Designing a nanobody against an exposed strand of a RusA family nuclease

An exposed beta strand poses a mixed chemical problem: its backbone offers hydrogen bonds with strict geometry, while the surrounding side chains are, in this case, aromatic, aliphatic and charged. The target is the RusA family crossover junction endodeoxyribonuclease from Pleionea sp. CnH1-48, and the binder is a 126-residue nanobody (VHH). All structures and binding outcomes here are computed, and none has been checked by experiment.

Target sequence: MTTEWVTVYIKPFSTNQIHLGRKVLSPNYRHFRKEFSKLLPDIEVPKGPLVLSVVVGVSNRNSDLDNTFKPFLDALAERYGFNDRQIFRIIATKKIVKKGKESFNFNLSEYQGET

Starting nanobody: QVQLVESGGGPVEAGGSLRLSCAASGRTSSIYLMAWFRQAPGKEREFLSVLNWKTGTTSIADSVKGRFTMSRDPAKITVYLQMNGLKPEDTAVYYCAASNTIVANWANVDEDDLDWGQGTQVTVSS

Folding the sequences together gives this model.
């Protein structure tokens, strides 16, 4: 089972910016989580082990793709009620887009491998 | 690749009505959403309406709510925009678009992510 592909136009948040210091969530991260959660549509996510497929649209070619994973995954897991431990495979691509058109384009599917 | 062809535009007097059509061909099995946009001279493209092809549900922008409605022909890959109570401010080129993904926020869409028709002119005289 594979969900529909979803495109959300929002600037990806960097893992480096989640906290202001030890144990203090940054206001910008709280804002990102709130806005992203509002944008995420209702989809039916498979139960069990998951594959995340994502294209991350960034406007700066020097942006590190992997820095976007944790804020994105935390938001998806919260919105759709799964646990990050269910993710067995991530297929991720960085795409260069115009400033102001940053995005996530993703789906979730059942992981078919051995667990 | 999806090809989109709009039709049904033309001149109309203020207060009048038009029904626009958009027919899809090519790789139509990939279509999730079909949408209507318009572009008035000197302005950016404006989102008007979207139809989810799988469910048939529609959403319409506040600026035209109550006057414009979107529908489909279930027997074809064709969507319609019924425009009532037309005003001179509705004068624009009207475009059909298609997406192979669920787009969460149409106001921020990257136009490069969509397939587009060539547009049909609507001219509303006072």
């Amino acid at each position: 089972m594979t969900t529909e592909w979803v495109t959300v136009y929002i600037k990806p948040f960097s893992t480096n910016q989640i906290h202001l210091g030890r144990k203090v969530l940054s206001p910008n991260y709280r804002h990102f989580r709130k806005e992203f959660s509002k944008l995420l549509p209702d989809i039916e996510v498979p139960k069990g082990p998951l594959v995340l497929s994502v294209v991350v649209g960034v406007s700066n070619r020097n942006s590190d793709l992997d820095n976007t994973f944790k804020p994105f995954l935390d938001a998806l897991a919260e919105r759709y009620g799964f646990n990050d431990r269910q993710i067995f495979r991530i297929i991720a691509t960085k795409k260069i887009v115009k400033k102001g058109k940053e995005s996530f384009n993703f789906n979730l599917s059942e992981y078919q491998g051995e667990t | 690749q999806v090809q989109l062809v709009e039709s049904g535009g033309g001149p109309v007097e203020a207060g009048g009505s038009l029904r626009l059509s958009c027919a899809a061909s090519g790789r139509t099995s990939s279509i999730y959403l079909m949408a209507w946009f318009r572009q008035a001279p000197g302005k950016e493209r404006e989102f008007l309406s979207v139809l989810n092809w799988k469910t048939g549900t529609t959403s319409i922008a506040d600026s035209v709510k109550g006057r414009f409605t979107m529908s489909r022909d279930p027997a074809k890959i064709t969507v319609y925009l019924q425009m009532n109570g037309l005003k001179p401010e509705d004068t624009a080129v009207y475009y059909c678009a298609a997406s192979n993904t669920i787009v969460a926020n149409w106001a921020n869409v990257d136009e490069d992510d969509l397939d587009w028709g060539q547009g049909t002119q609507v001219t509303v005289s006072s």

Numbering is sequential along each chain, with no antibody scheme. In the starting model, binder Ile102 and Ala104 in CDR3 pair with the target backbone at Trp5 and Thr7. Several CDR3 residues gather around target Tyr9, while binder Tyr32 in CDR1 reaches target Glu4. Each variant is built on, and compared with, the current lead, initially this design.

1. Modeling suggests that p.Asn108Leu costs the binder affinity. Binder Asn108 in CDR3 makes a backbone hydrogen bond to target Lys101, and leucine keeps it while adding contact with target Tyr9. The contacts alone don't explain the loss, though asparagine may suit the loop's shape or solvent exposure better. Asn108 stays.

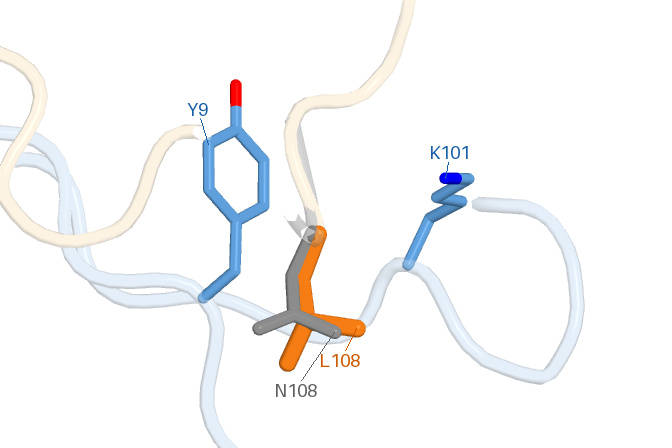
The p.Asn108Leu edit beside target Tyr9 and Lys101, with the old side chain gray, the new one orange and target residues blue. Each close-up shows one of several predicted models, with close polar atoms joined by dashes; some don't hold up in repeat predictions, and the text doesn't count them.

2. Swap in p.Asp113Gly and the nanobody ends up a far weaker binder in the prediction. Binder Asp113 in CDR3 hydrogen-bonds to target Tyr9 and forms a salt bridge with target Lys95. With glycine, no reliable bound arrangement emerges. Losing the carboxylate and loosening the backbone could both contribute, and the edit is dropped.

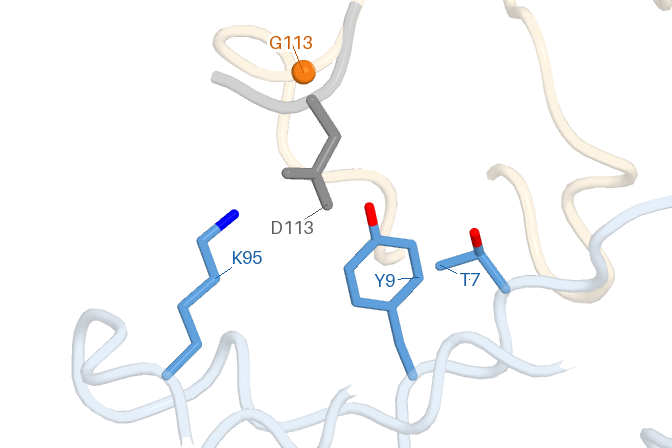
The p.Asp113Gly edit with target Thr7, Tyr9 and Lys95.

3. Under p.Asn105Leu, predicted binding is much worse. Binder Asn105 hydrogen-bonds to the backbone of target Tyr9 and rests against that residue and target Leu39. The leucine variant cannot be placed on the target with any certainty. Leucine is similar in size but has no amide, which suggests that the polar bond matters. The starting design remains the current lead.

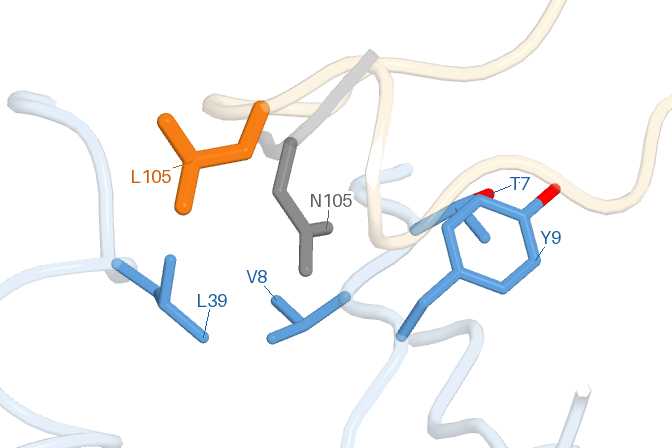
The p.Asn105Leu variant laid onto the earlier design's pose, with target Thr7, Val8, Tyr9 and Leu39.

4. With p.Tyr32Ser, modeling suggests that the binder gains affinity. Binder Tyr32 both hydrogen-bonds to target Glu4 and lies against it, whereas serine keeps only the hydrogen bond. The ring therefore looks dispensable, and a smaller donor may fit more easily beside this acidic loop residue. This variant becomes the current lead.

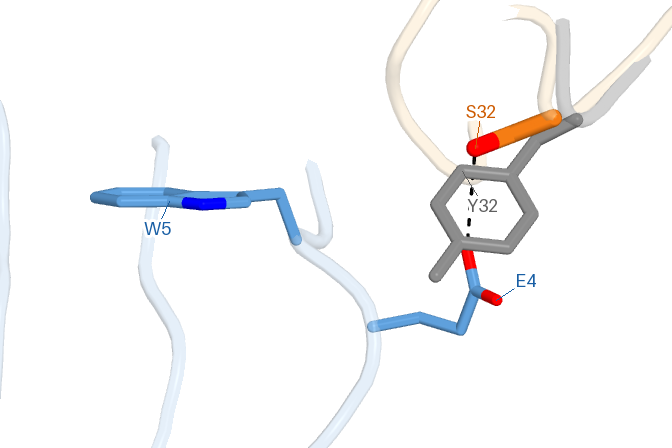
The p.Tyr32Ser edit with target Glu4 and Trp5.

5. Put in p.Ala104Phe and you get a weaker predicted binder. Binder Ala104 pairs backbone to backbone with target Thr7 and nestles against target Val8 and Leu39. Phenylalanine touches target Leu39 and Pro41 but gives up the Thr7 bond and the Val8 contact. The bulky ring probably pushes the backbone away from the strand, so alanine is kept.

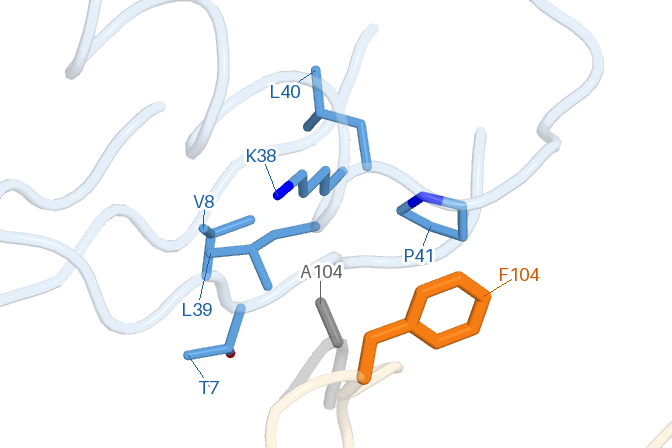
The p.Ala104Phe edit with target Thr7, Val8, Lys38, Leu39, Leu40 and Pro41.

6. Under p.Thr101Gln, computed binding is far worse. Binder Thr101 sits against target Trp5 and hydrogen-bonds to target Thr7. Glutamine does the same and adds a bond to the target's own Asn105, so the contacts don't account for the drop. Perhaps the short, beta-branched threonine holds the backbone extended for pairing. Thr101 stays.

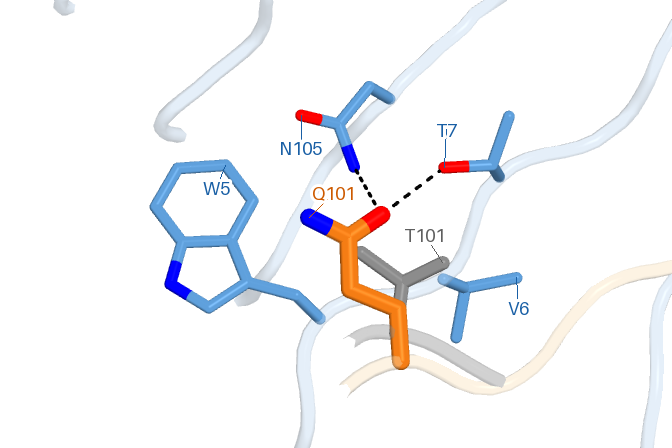
The p.Thr101Gln edit with target Trp5, Val6, Thr7 and Asn105.

7. Modeling suggests that the binder loses affinity upon p.Asn108Trp. Tryptophan preserves the backbone bond to target Lys101 and, like leucine, adds contact with target Tyr9. Elsewhere, a salt bridge between binder Lys54 and target Glu4 disappears. That may contribute, but the leucine result hints that hydrophobic bulk is itself unhelpful here. The current lead is unchanged.

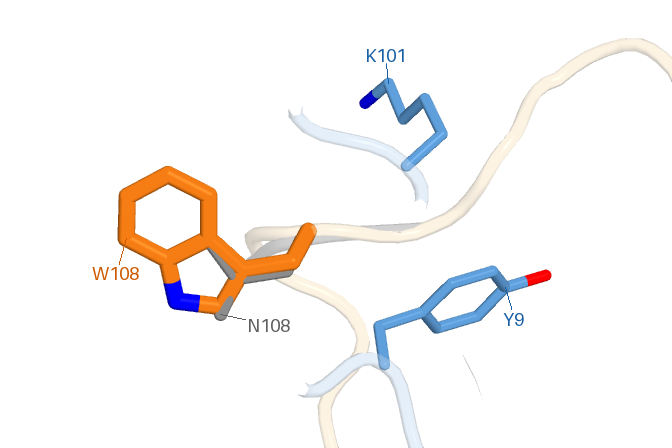
The p.Asn108Trp edit with target Tyr9 and Lys101.

8. Swap in p.Ile102Tyr and the nanobody is expected to bind much more weakly. Binder Ile102 pairs with the backbone of target Trp5 and Thr7 and leans on target Glu4 and Val6. The tyrosine variant yields no trustworthy complex. A plausible reading is that the long, rigid ring cannot fit while the backbones stay paired, and the edit is discarded.

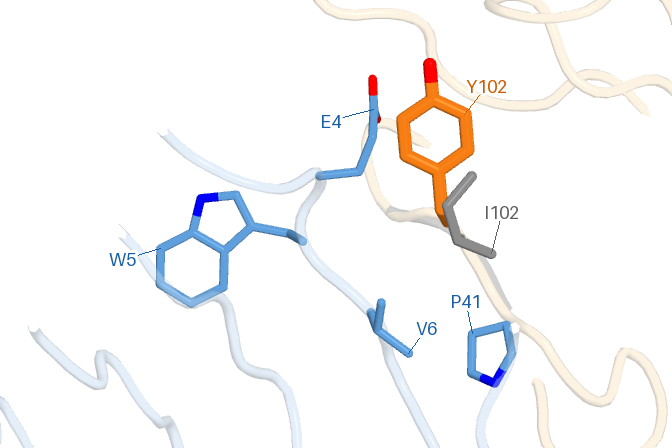
The p.Ile102Tyr variant laid onto the earlier design's pose, with target Glu4, Trp5, Val6 and Pro41.

9. Under p.Asn108Phe, predicted binding is worse. Once again the backbone bond to target Lys101 survives and the new side chain meets target Tyr9. Leucine, tryptophan and phenylalanine all add this contact and all fall behind asparagine, which suggests that the loop prefers a small polar residue here. Binder Asn108 is retained.

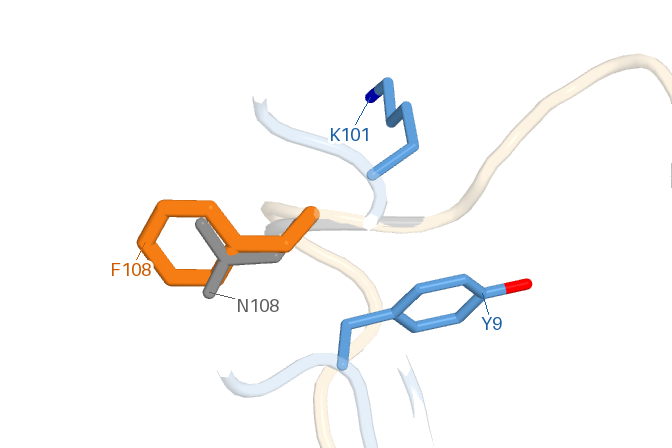
The p.Asn108Phe edit with target Tyr9 and Lys101.

10. For p.Asp110Phe, modeling points to a large loss of affinity. In the current lead, binder Asp110 lies against target Tyr9 and Lys101 and forms a salt bridge with target Lys98. Phenylalanine leaves the binding mode unresolved. A large uncharged ring is probably a poor substitute for a carboxylate among lysines, and it is not carried forward.

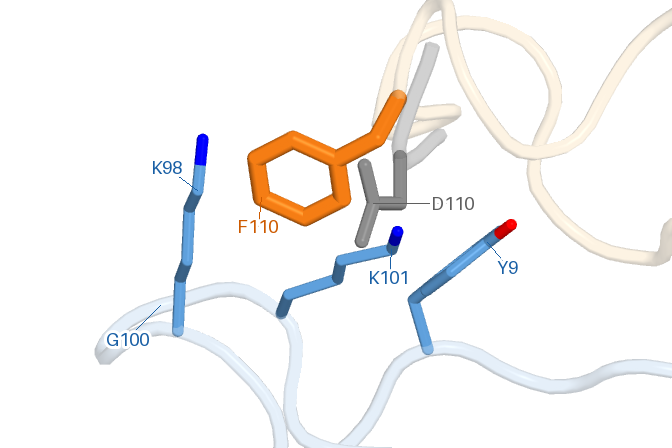
The p.Asp110Phe edit with target Tyr9, Lys98, Gly100 and Lys101.

11. Introduce p.Asp110Thr and the result is a far weaker predicted binder. No dependable complex forms, so nothing can be said about threonine's contacts. It is small and polar, so excess bulk cannot be the whole problem at this position. The missing charge near the target lysines, or a changed backbone preference, may be responsible. Aspartate stays.

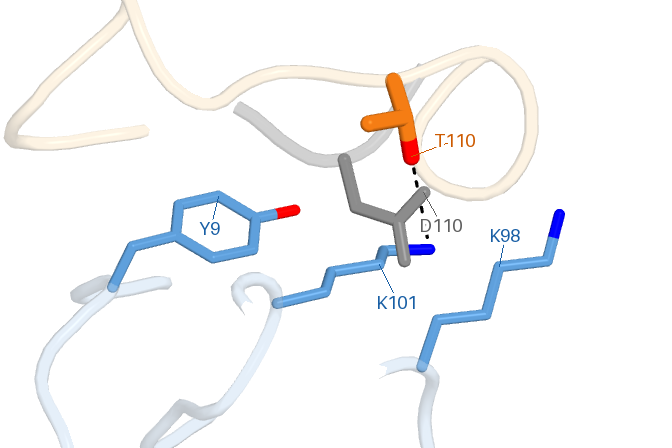
The p.Asp110Thr edit with target Tyr9, Lys98 and Lys101.

12. Under p.Asp110Gln, modeled binding is worse. Glutamine still contacts target Tyr9 and Lys101 and adds a backbone hydrogen bond to Tyr9, but the salt bridge to target Lys98 is gone. Binder Asp112 also loses its bridge to that lysine, and binder Asn108 its backbone bond to target Lys101. The amide seems only a partial stand-in for aspartate, so the current lead stands.

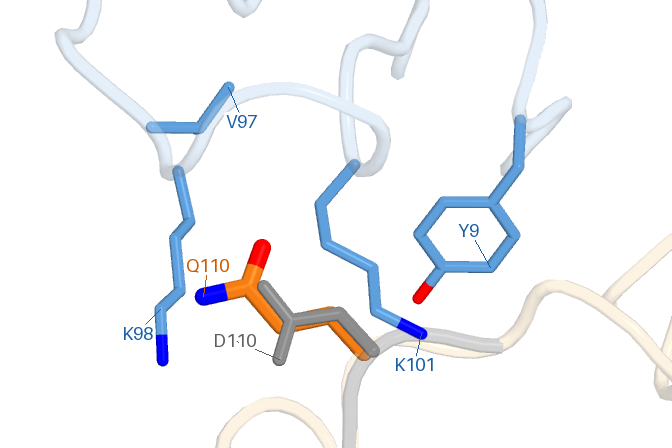
The p.Asp110Gln edit with target Tyr9, Val97, Lys98 and Lys101.

13. Modeling suggests that the binder gains affinity upon p.Val109Met. Like valine, methionine rests on target Tyr9 and makes a backbone hydrogen bond to target Lys101. Its flexible thioether side chain may fit the ring better, though the contacts don't establish that. The binder's Asn108 bond and Asp112 bridge vanish here too, so neither appears essential. This variant, carrying p.Tyr32Ser+p.Val109Met, becomes the current lead.

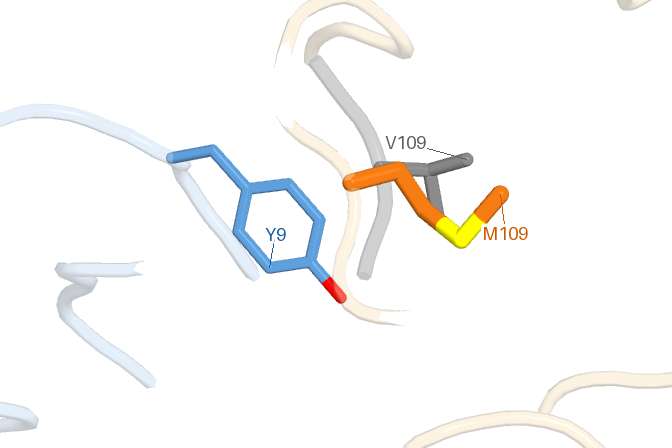
The p.Val109Met edit with target Tyr9.

14. Swap in p.Ala107Pro and the computed outcome is a much weaker binder. Binder Ala107 only grazes target Tyr9, and proline has no lasting contact with the target. Binder Asn108 gains contact with Tyr9 and binder Asp110 a backbone bond to it, which hardly explains a loss. Proline restricts backbone angles and removes an amide hydrogen, so it may strain CDR3. Alanine is kept.

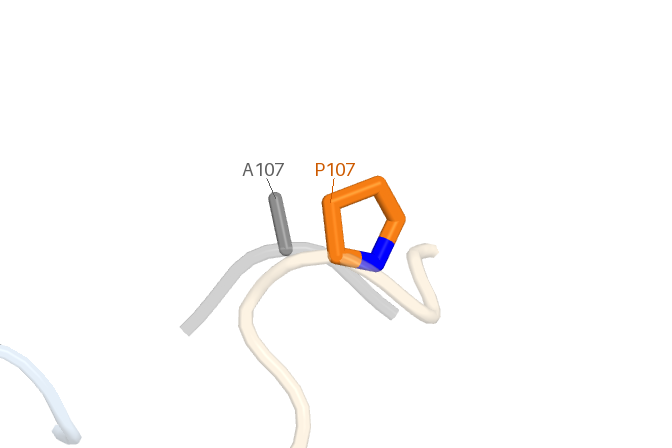
The p.Ala107Pro edit, with no target residue close enough to be drawn.

15. Under p.Ser32Lys, predicted binding is better. Binder Ser32 offers target Glu4 a hydrogen bond, while lysine lies along the glutamate and forms a salt bridge with it. Tyrosine also touches Glu4 yet does worse than serine, so the complementary charge is the likelier source of the gain. Lys32 joins Met109 in the current lead.

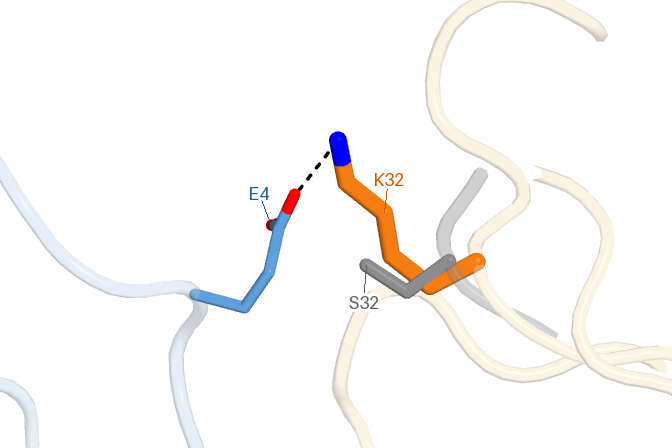
The p.Ser32Lys edit with target Glu4.

16. With p.Asp113Ser, modeling suggests that the binder loses affinity. Serine keeps the hydrogen bond to target Tyr9 but not the salt bridge with target Lys95. Binder Asp110 also trades its contact with target Lys101 for a backbone bond to Tyr9. The penalty is milder than glycine's in the starting design, consistent with both the hydrogen bond and the charge contributing. Asp113 stays.

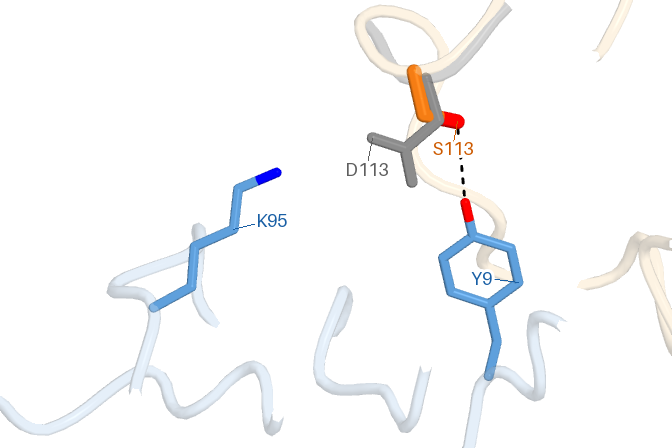
The p.Asp113Ser edit with target Tyr9 and Lys95.

17. Put in p.Val103Gln and the nanobody ends up a far weaker predicted binder. Binder Val103 sits between the backbone-pairing residues and presses against target Tyr9. With glutamine, the model finds no convincing placement. Valine probably supplies both a nonpolar surface for the ring and a preference for extended backbone, and it is retained.

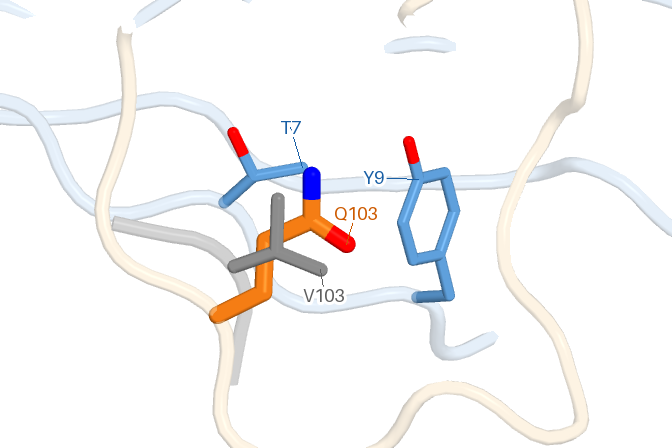
The p.Val103Gln edit with target Thr7 and Tyr9.

18. Under p.Asp110Gly, computed binding is much worse. Binder Asp110 contacts target Tyr9 and Lys101 in the current lead, and with glycine the docking becomes uncertain. The salt bridge to target Lys98 is already absent, so it cannot be aspartate's only value. Shaping the loop and a general attraction to nearby lysines would fit all the substitutions at this position. The edit is dropped.

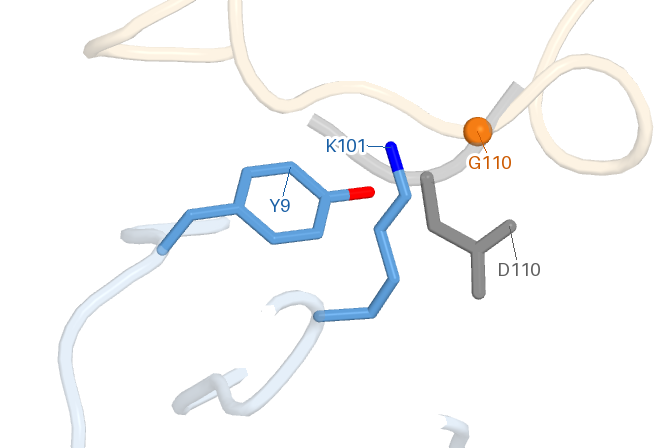
The p.Asp110Gly edit with target Tyr9 and Lys101.

The best design overall is variant 15, which differs from the start by p.Tyr32Lys+p.Val109Met. It is predicted to bind far better than the starting nanobody, and its modeled interface is well defined.

Final nanobody: QVQLVESGGGPVEAGGSLRLSCAASGRTSSIKLMAWFRQAPGKEREFLSVLNWKTGTTSIADSVKGRFTMSRDPAKITVYLQMNGLKPEDTAVYYCAASNTIVANWANMDEDDLDWGQGTQVTVSS

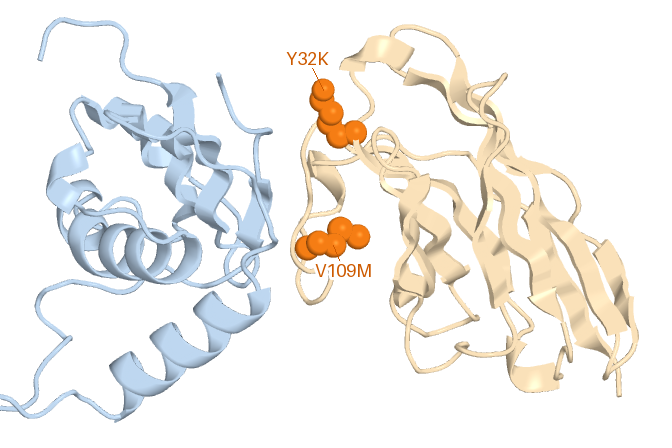
The whole final complex, with the target pale blue, the binder pale orange and the changed side chains, Lys32 and Met109, as orange spheres.

Against this target, the predictions favor a CDR3 that pairs with the backbone of target Trp5 and Thr7. That job suits beta-branched residues at binder positions 101 to 103 (threonine, isoleucine and valine), a small alanine at 104 and an asparagine at 105 to bond with the backbone of target Tyr9. Around that tyrosine, they favor nonpolar contact from binder Val103 and Met109, with aspartates at 110 and 113 near target Lys101 and Lys95. In CDR1, a positively charged lysine at 32 is the best partner tried for target Glu4.

The predictions disfavor aromatic bulk at binder positions 102 and 104, glutamine at 101 or 103, large hydrophobic residues at 105 or 108, proline at 107 and every tested replacement of Asp110 or Asp113. Several variants add contacts and still lose predicted affinity, so a new contact seems worthwhile only when backbone pairing, loop shape and charge matching are preserved.